# Acidic Loops on a Basic Surface: Case Study of an Antibody Fv

The target was a DUF4326 domain-containing protein from a marine sediment metagenome; the sequence studied may be one domain of it. DUF marks a domain of unknown function.

Target sequence: MEKVVNIGIVNGIRPYYDIYIGRGLYYPNARFSQSKWHNPFRVKKFGLKKALELYEKHIRNNVRLWNALHELKNKVLGCWCKPEPCHGDILIKLLKEKSEN

The site combined a strand (L25, Y26, Y27), nearby loops carrying R23, G24, P28, Q34, R42 and C81, and helical residues including V43, K44 and K45. It therefore offered two kinds of surface: a cluster of positive charge, and a patch of aromatic and apolar side chains.

The binder was an antibody Fv, with heavy (HC) and light (LC) variable domains. Residues are numbered sequentially along each chain.

Starting design: VH: EVQLVESGGGLVQPGGSLRLSCAASGYTSKIIGSNWVRQAPGKGLEWVGWIDTKTGEPTYAADFKRRFTFSLDTSKSTAYLQMNSLRAEDTAVYYCAKSFKDPEYGNNALDVWGQGTLVTVSS VL: DIQMTQSPSSLSASVGDRVTITCSASQDINENVNWYQQKPGKAPKVLIYFADDLESGVPSRFSGSGSGTDFTLTISSLQPEDFATYYCQQNLGFPKTFGQGTKVEIK

Backbone model:
């Protein structure tokens, strides 16, 4: 089952994840290349509700991303957001919707 | 609102030491990192380093790694910069700046700044 | 380290002018650039996050653009309070390097 996890270090250990879904960020001992799944709509600018609405439209309107949603099936999605709602929740919602059964 | 006040600057001889403080007040729960930035007289901004407020892990720019040490006292909402083996070229205004939590990306922008404290290294 | 090269180092402009400041990164940093304004004797303040995302309370005459290695800060109609020094900063990796600054002066 796919889920979203916060990948910030906990007790010296980075939690397990399969696919990074955030923006580019390089730490001295870890590199997170910018994901095609990143949210271009900043929560600080739009507020959470509006940012997620815009993100959903972004995925639906981008044929390449829409067709790639199957890549997320049964994957642990890594982000910085949890426990707050985030764009990873939108990806899981859309994956479910696309999977007619 | 978050407000930052630096202190501990002053005149020191070459080879000496100083400890700078950055006291934070207000809604500090959103702070994820404490940064130090310096500005020599008439010069631009130079990032010195930062300390992760959750883990206590510091990261320094290479030129400062051996002589400068960051620390935190979470009970006082205060970050410290211990400067050792000071040189004339370390003369600058030292700013503390804090990074706020950003759920979309681990952004380490310098969201709020203190007023700066002047360090003068002179014989 | 990722170097940030700012241009021009200084400029003179009149109130009402359109001002453009550029910043080039030594490698691809996606949109990971922030812009700061510093007035004489004051601490810097953030204007723009992530290339084009205005901080709350920043006037709409300020805008940012760019991706990859080339970034621009634009002031569409310069106001008296905009005479200051502007810095870009890369926020992709460590150290979080600044450009050398652009001083905007009154003509």
């Amino acid at each position: 089952m796919e889920k979203v996890v916060n990948i910030g270090i906990v007790n010296g250990i980075r939690p397990y994840y399969d696919i990074y879904i955030g923006r580019g960020l390089y730490y001295p001992n870890a590199r997170f290349s910018q994901s095609k799944w990143h949210n271009p709509f900043r929560v600080k600018k739009f507020g959470l509700k509006k940012a997620l609405e815009l993100y959903e439209k972004h995925i639906r309107n981008n044929v390449r991303l829409w067709n790639a949603l199957h890549e997320l099936k049964n994957k642990v999605l890594g982000c910085w957001c949890k426990p707050e709602p985030c764009h990873g929740d939108i990806l899981i919602k859309l994956l479910k919707e696309k999977s007619e059964n | 609102e978050v407000q930052l006040v630096e202190s501990g600057g002053g005149l020191v001889q070459p080879g000496g030491s100083l400890r700078l403080s950055c006291a934070a007040s207000g809604y500090t729960s959103k702070i994820i990192g404490s940064n130090w930035v310096r500005q020599a007289p008439g010069k631009g901004l130079e990032w010195v380093g930062w300390i992760d407020t959750k883990t206590g892990e510091p990261t320094y720019a290479a030129d400062f790694k051996r002589r400068f040490t960051f620390s935190l006292d979470t009970s006082k909402s205060t970050a410290y910069l211990q400067m050792n083996s000071l040189r004339a070229e370390d003369t600058a205004v030292y700013y503390c700046a804090k990074s706020f939590k950003d759920p979309e990306y681990g952004n380490n922008a310098l969201d709020v700044w203190g007023q700066g404290t002047l360090v003068t290294v002179s014989s | 380290d990722i170097q940030m090269t700012q241009s021009p180092s200084s400029l003179s402009a009149s109130v009402g002018d359109r001002v453009t400041i550029t910043c080039s990164a030594s490698q691809d940093i996606n949109e990971n650039v922030n812009w700061y304004q510093q007035k004489p004797g004051k601490a810097p303040k953030v204007l723009i996050y992530f290339a084009d995302d205005l901080e709350s309370g920043v006037p709409s005459r300020f805008s940012g653009s760019g991706s990859g290695t080339d970034f621009t800060l634009t002031i569409s109609s310069l106001q008296p309070e905009d005479f200051a020094t502007y810095y870009c900063q890369q926020n992709l990796g460590f150290p979080k390097t600044f450009g050398q600054g652009t001083k905007v002066e009154i003509k």

In this design, HC D102 and D111 formed salt bridges with target R42 and K44, while LC D53 did so with R42 and K45. LC L92 and F94 covered the strand. Structures and binding effects alike were computed, not measured, so whether any candidate truly binds is unknown.

## 1. LC F94Y

The first candidate carried the mutation F94Y in CDR-L3. It would seem that F94Y left predicted affinity for the target lower. In the parent sequence, F94 packed against target Y27 and P28. The new complex was not predicted firmly enough for Y94's contacts to be read, so they cannot explain the loss. Possibly the added hydroxyl suited this largely apolar contact poorly. The parent sequence was retained.

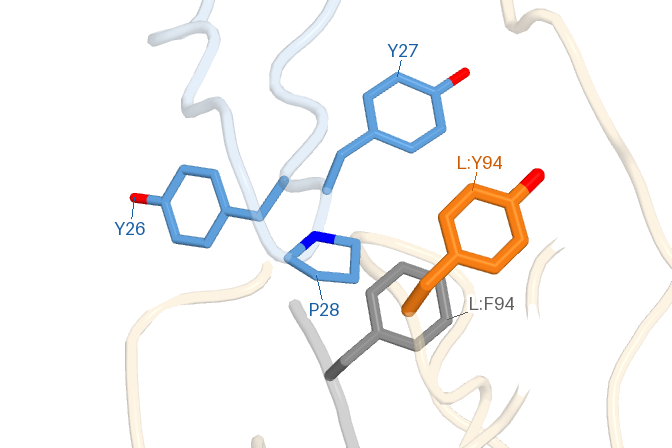
LC F94Y beside target Y26, Y27 and P28, with the old side chain in gray, the new one in orange and the target's residues in blue. In every panel, a dashed line is a polar contact in that particular model; the discussion ignores those that don't recur across predictions.

## 2. HC E104D / LC N30Y

This candidate joined E104D in CDR-H3 to N30Y in CDR-L1. Under the E104D/N30Y variant, interaction with the target was predicted to be favoured. E104 had packed on target N39 and V43 and hydrogen-bonded to the backbone of V43; the shorter D104 only came near R23, N39, F41 and V43. N30 had packed on Q34, whereas Y30 covered both G24 and Q34. HC Y105 lost its packing and hydrogen bond to R42. The broader aromatic surface of Y30 may have compensated, though the two mutations were not separated. Both entered the parent sequence.

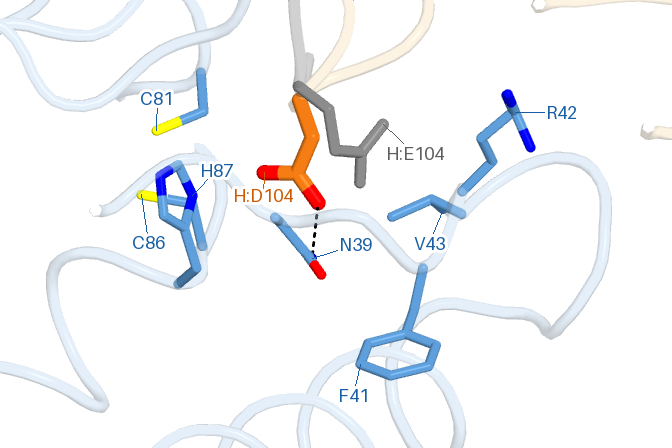
HC E104D, drawn with target N39, F41, R42, V43, C81, C86 and H87.

## 3. HC D102M / LC F94I

Here D102M in CDR-H3 accompanied F94I in CDR-L3. With D102M/F94I, the predicted affinity of the binder for the target fell sharply. D102 had lain near target R42 and K44, and F94 had packed on Y27 and P28. Neither replacement could be placed reliably, so no new contacts can be described. Methionine removed a negative charge from a basic neighbourhood and isoleucine removed an aromatic ring; either change may have contributed. The parent sequence stood.

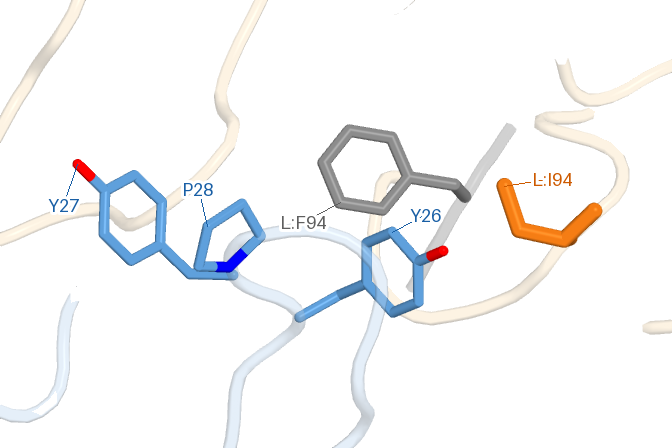
LC F94I, drawn with target Y26, Y27 and P28.

## 4. HC N107I / LC F50L

The next candidate paired N107I in CDR-H3 with F50L in CDR-L2. It seems that the N107I/F50L variant was predicted to bind the target more strongly than the parent sequence. N107 had merely approached target L25, while I107 packed on L25 and Y27. L50 kept the packing of F50 on R23 and R42. Elsewhere, LC E55 gained a salt bridge with K44. An apolar side chain plausibly suited the L25/Y27 patch better than a polar one, but the gain belonged to the pair. Both mutations were carried forward.

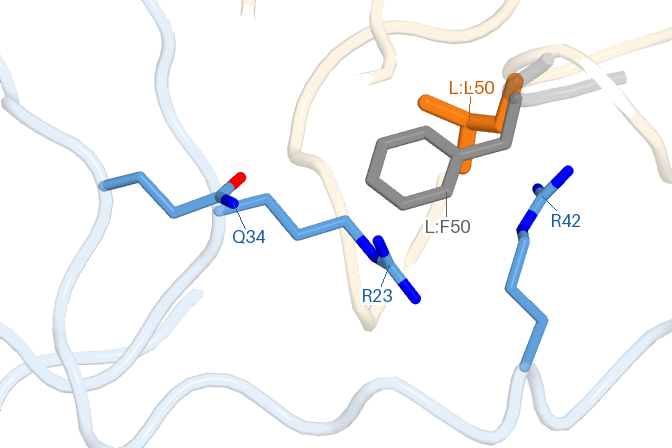
LC F50L, drawn with target R23, Q34 and R42.

## 5. HC D104G / HC D111T

Two CDR-H3 aspartates were replaced together, by D104G and D111T. With D104G/D111T, the predicted affinity for the target dropped steeply. D104 had hydrogen-bonded to the backbone of target V43; G104 only came near C81. D111 and T111 both lay close to K44 without firm contact. HC P103 also lost its packing on C81, and LC Y49 its packing on K44. Removing two negative charges from a site rich in arginine and lysine may explain much of this, though not which loss mattered more. The parent sequence remained in place.

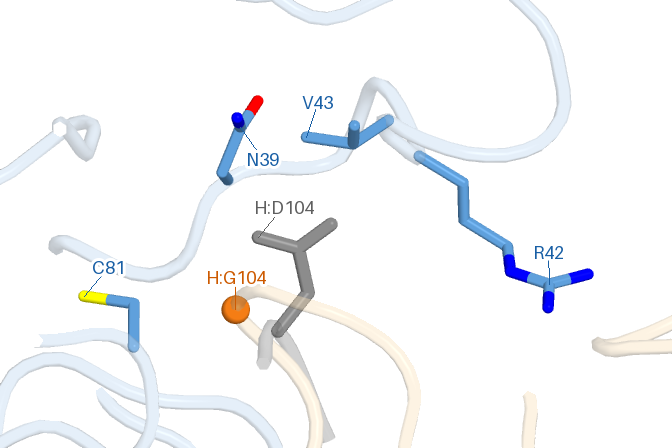
HC D104G, drawn with target N39, R42, V43 and C81.

## 6. HC D104H / LC D53V

D104H in CDR-H3 was combined with D53V in CDR-L2. It would seem that D104H/D53V left predicted affinity for the target lower. H104 exchanged the hydrogen bond to the V43 backbone for packing on V43 and a hydrogen bond to target E84. D53 had formed salt bridges with R42 and K45; V53 only packed on R42. The binding pose shifted, bringing HC P103 onto E84 and giving HC Y105 packing on R42 and a hydrogen bond to the V43 backbone, while LC E55 lost its salt bridge with K44. Valine's inability to pair with basic residues may have weighed against the candidate, which was set aside.

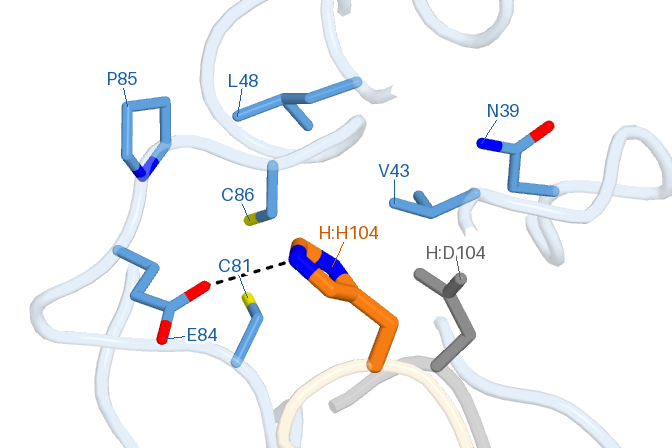
HC D104H, drawn with target N39, V43, L48, C81, E84, P85 and C86.

## 7. LC E31Q / LC L92M

This candidate changed two light-chain loops, with E31Q in CDR-L1 and L92M in CDR-L3. Under the E31Q/L92M variant, interaction with the target was predicted to be strongly disfavoured. E31 had made a salt bridge with target R23 and a hydrogen bond to Q34; Q31 held no steady contact. M92 preserved the packing of L92 on G24 and Y26 and its backbone pairing with Y26. LC N32 gained a hydrogen bond to the G24 backbone. The contacts point towards the lost charge at position 31, without excluding a cost from methionine. The parent sequence was kept.

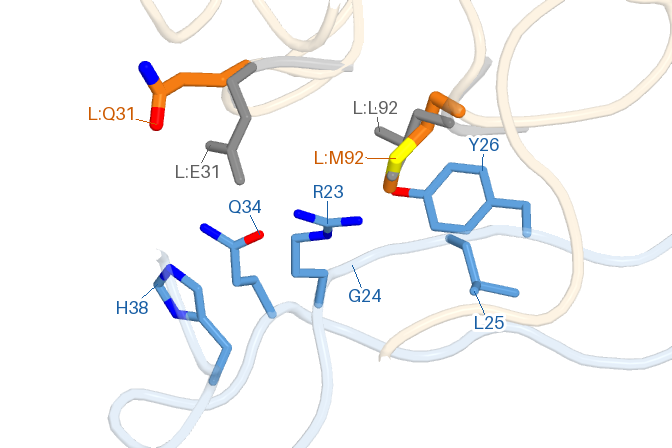
LC E31Q and L92M, drawn with target R23, G24, L25, Y26, Q34 and H38.

## 8. HC Y105E

A single mutation, Y105E, altered CDR-H3. It seems that the Y105E variant was predicted to bind the target about as strongly as the parent sequence. Y105 had packed on target R23; E105 did so too and added a salt bridge. LC Y30 also gained a hydrogen bond to Y26. The new charge attraction may have been offset by the loss of aromatic surface. Without a predicted advantage, the candidate did not replace the parent sequence, which kept Y105.

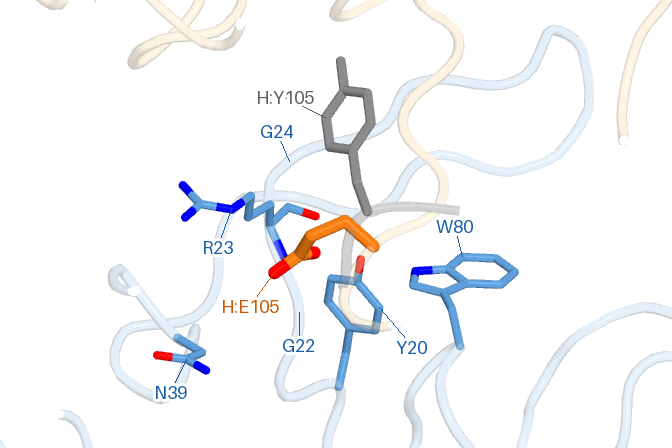
HC Y105E, drawn with target Y20, G22, R23, G24, N39 and W80.

## 9. HC T55W / HC I107F

T55W in CDR-H2 was tested with I107F in CDR-H3. With T55W/I107F, the predicted affinity for the target fell markedly. T55 had only neared target I9, whereas W55 packed on G8, I9 and V10. I107, however, had packed on L25 and Y27, and F107 kept no steady contact. HC D104 gained packing on R23, but HC P103 lost its packing on C81 and LC Y49 its hydrogen bond to K44. The bulkier phenylalanine may not have fitted where isoleucine had, although the tryptophan's share is unknown. Neither mutation was adopted.

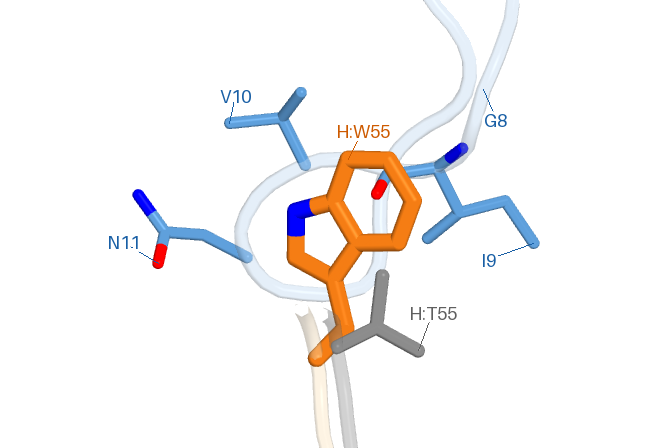
HC T55W, with the old binder laid onto the new pose, beside target G8, I9, V10 and N11.

## 10. LC G93F

G93F placed a large aromatic residue in CDR-L3. It would seem that G93F left predicted affinity for the target much lower. G93 had sat close to target Y26 without real packing, and F93 did pack on it. That local gain came with losses elsewhere: HC P103 no longer packed on C81, nor LC L50 on R23. The added bulk may have disturbed the surrounding fit. The parent sequence retained its glycine.

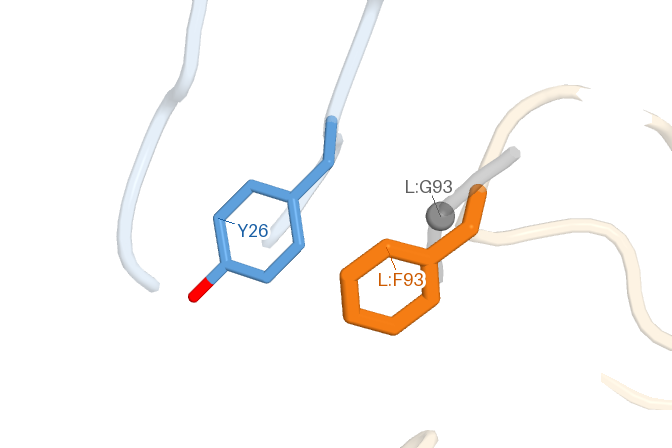
LC G93F, drawn with target Y26.

## 11. HC N108R

N108R introduced a positive charge into CDR-H3. Under the N108R variant, interaction with the target was predicted to be disfavoured. N108 had lain near target R42 and K44; R108 packed on K44, setting like charges close together. The backbone of LC L50 gained a hydrogen bond to R42, but HC P103 lost its packing on C81 and LC Y49 its packing on K44. Charge repulsion offers a plausible reason for the decline. The mutation was not retained.

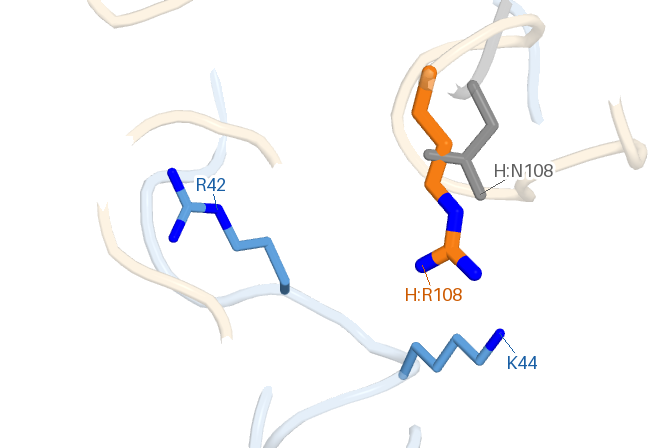
HC N108R, drawn with target R42 and K44.

## 12. HC N108K / LC G93K

Two lysines were introduced, by N108K in CDR-H3 and G93K in CDR-L3. It seems that the N108K/G93K variant was predicted to bind the target far less strongly than the parent sequence. N108 had been near target R42 and K44, and G93 near Y26. The prediction did not settle on a dependable arrangement, leaving the lysines' contacts unknown. Extra positive charge on the binder may have been unwelcome at so basic a site, but the effects cannot be divided. The parent sequence was unchanged.

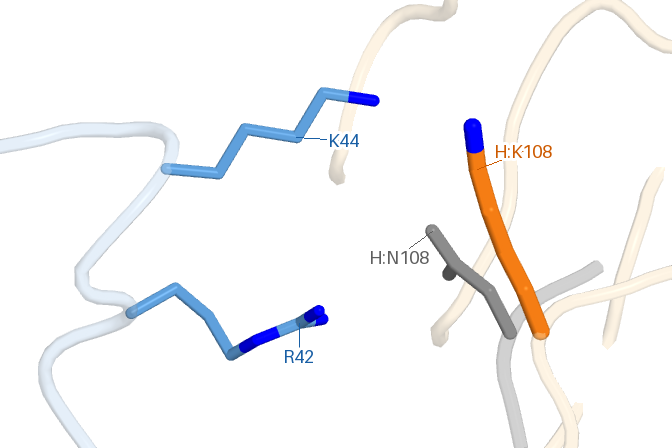
HC N108K, drawn with target R42 and K44.

## 13. LC Y49E

Y49E altered a light-chain framework residue that reached the interface. With Y49E, the predicted affinity of the binder for the target rose. Y49 had packed on and hydrogen-bonded to target K44. E49 instead formed salt bridges with both R42 and K44 and packed on R42. LC Y30 also gained hydrogen bonds to Y26 and to the backbone of Q34. A negative charge between two basic residues is a reasonable explanation, and here the mutation stood alone. E49 joined the parent sequence.

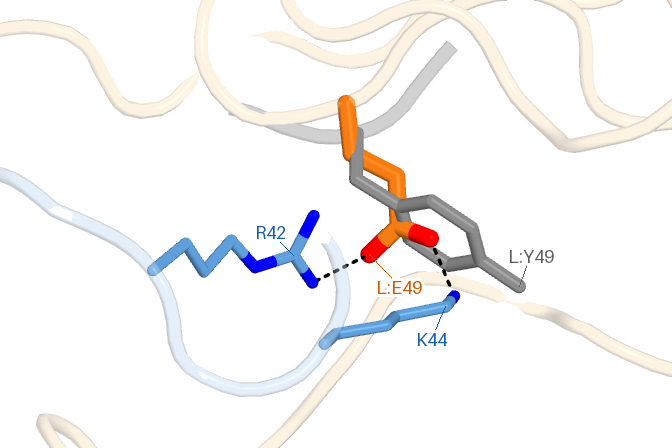
LC Y49E, drawn with target R42 and K44.

## 14. LC L92W / LC F94Y

Two CDR-L3 mutations, L92W and F94Y, were combined. It would seem that L92W/F94Y left predicted affinity for the target far lower. W92 packed on target G24, L25, Y26 and R31, but the backbone pairing of L92 with Y26 disappeared. Y94 kept the packing of F94 on Y27 and P28. As the pose shifted, LC D53 gained a salt bridge with K45, while HC T59 lost P28, HC N108 its hydrogen bond to R42, and LC Y30 its packing on G24. Tryptophan's size may have forced the shift, but the mutations were not isolated. The parent sequence was preserved.

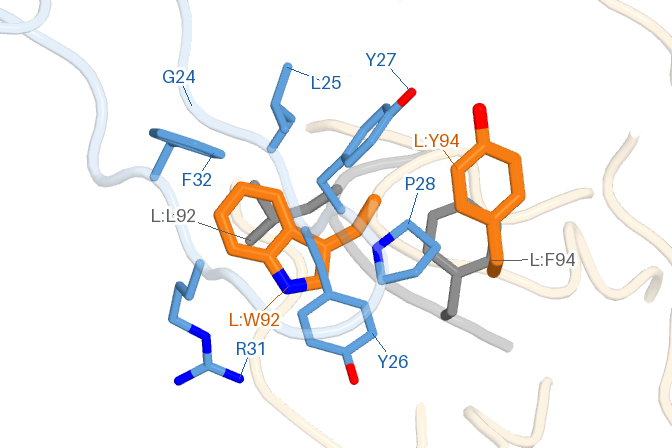
LC L92W and F94Y, drawn with target G24, L25, Y26, Y27, P28, R31 and F32.

## 15. LC L92P

L92P substituted proline at the same CDR-L3 position. Under the L92P variant, interaction with the target was predicted to be strongly disfavoured. P92 kept the backbone pairing and packing with target Y26 but lost the packing on G24 and L25. New contacts arose from LC I2 and D28 to Y26 and from LC Q27 to R31. Against these, HC T59 lost P28, HC I107 lost Y27, and LC Y30 lost its hydrogen bond to Y26. Proline's smaller apolar surface may have covered the strand less well. Leucine stayed.

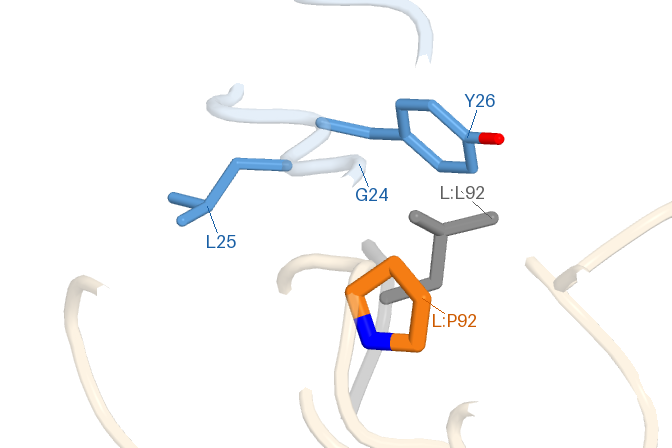
LC L92P, drawn with target G24, L25 and Y26.

## 16. HC G106N / LC Y30R

G106N in CDR-H3 was joined to Y30R in CDR-L1. With G106N/Y30R, the predicted affinity for the target declined greatly. N106 gained a hydrogen bond to target Y27 and packing on W80, which G106 had only approached. Y30 had packed on G24 and Q34 and hydrogen-bonded to Y26 and the Q34 backbone; R30 kept only the packing on Q34. HC D104 and LC D53 gained salt bridges with R23 and K45, and LC F94 a backbone pairing with Y26, but HC D102 lost its salt bridge with R42, HC N108 its hydrogen bond to R42, and HC I107 its packing on Y27. Replacing an aromatic ring with positive charge may have been costly, though the asparagine could have contributed. The parent sequence was maintained.

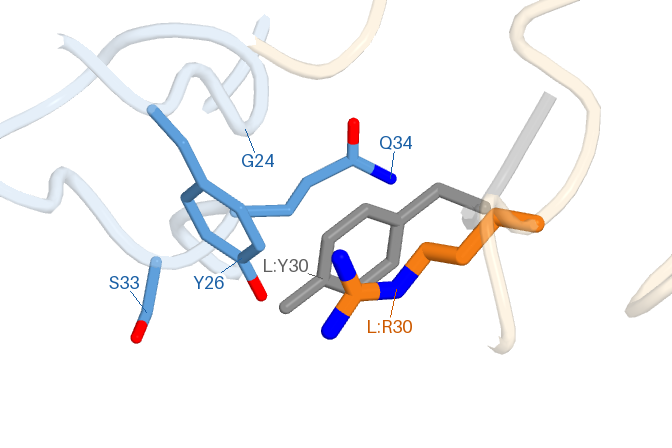
LC Y30R, drawn with target G24, Y26, S33 and Q34.

## 17. LC N32Y

N32Y enlarged a CDR-L1 side chain. It seems that the N32Y variant was predicted to bind the target far less strongly than the parent sequence. N32 had only approached target G24 and Q34. Y32 packed on R23, G24 and Q34 and hydrogen-bonded to Q34 and the G24 backbone. Salt bridges also appeared from HC K101 to E84 and from LC D53 to K45, as did a backbone pairing of LC F94 with Y26. Yet HC D102 lost its salt bridge with R42, and LC Y30 its packing on G24 and hydrogen bond to Y26. The larger ring may have crowded out Y30. The candidate was not adopted.

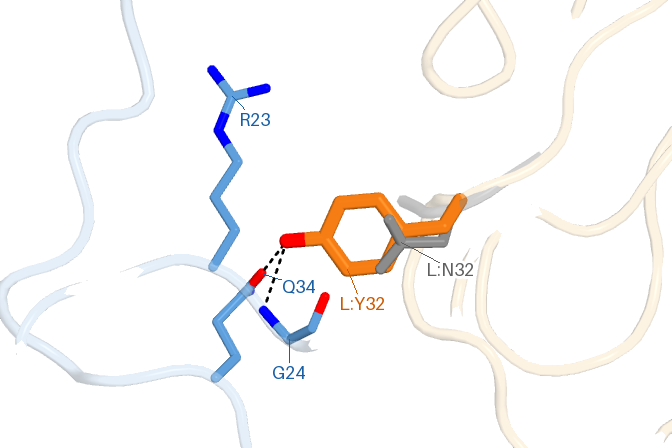
LC N32Y, drawn with target R23, G24 and Q34.

## 18. LC K96G

K96G removed a long side chain from CDR-L3. It would seem that K96G left predicted affinity for the target far lower. K96 had barely reached target L25, and G96 made no steady contact. HC D104 gained packing and a hydrogen bond with N39, and HC Y105 packed on R42. However, HC D102 and N108 lost their polar contacts with R42, and HC I107 its packing on Y27. Glycine's flexibility may have unsettled the loop, but K96's own slight contact does not account for so large a loss. The parent sequence was again retained.

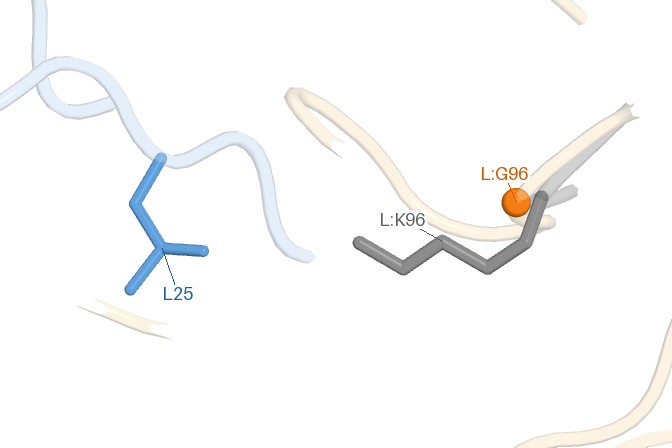
LC K96G, drawn with target L25.

## The final design and what the target wants

The best candidate was the parent sequence established by LC Y49E. It also carried HC E104D and N107I and LC N30Y and F50L, and was predicted to bind far more strongly than the starting design.

Final design: VH: EVQLVESGGGLVQPGGSLRLSCAASGYTSKIIGSNWVRQAPGKGLEWVGWIDTKTGEPTYAADFKRRFTFSLDTSKSTAYLQMNSLRAEDTAVYYCAKSFKDPDYGINALDVWGQGTLVTVSS VL: DIQMTQSPSSLSASVGDRVTITCSASQDIYENVNWYQQKPGKAPKVLIELADDLESGVPSRFSGSGSGTDFTLTISSLQPEDFATYYCQQNLGFPKTFGQGTKVEIK

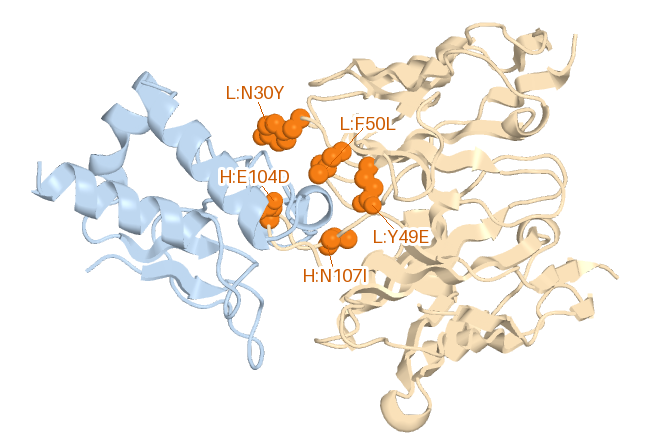
The whole final complex, with the target in pale blue, the binder in pale orange and the side chains that differ from the start as orange spheres.

The predictions favor acidic side chains facing the target's basic cluster. HC D102 and D111 and LC E31, E49, D53 and E55 all formed salt bridges there in the final model. The clearest support came from LC Y49E, tested alone; losses after replacing D102, D111, E31 or D53 agreed, but always involved a second mutation. At HC 104, aspartate belonged to a successful pair, while glycine and histidine appeared only in weaker pairs. HC 105 was more tolerant, with tyrosine and glutamate predicted about equal.

Along the strand, the predictions favor fitted apolar and aromatic surfaces: isoleucine at HC 107, leucine at LC 92, phenylalanine at LC 94 and tyrosine at LC 30. The support for I107 and Y30 came from paired mutations. Leucine at LC 50 also served well, packing on R23 and R42.

Arginine at HC 108 is best avoided, and lysine there is suspect. Bulk is a risk at LC 93 and LC 32, where phenylalanine and tyrosine respectively added contacts yet were predicted to weaken binding. LC K96 is best kept, though its contacts do not show why. New local contacts help only when the surrounding interface survives.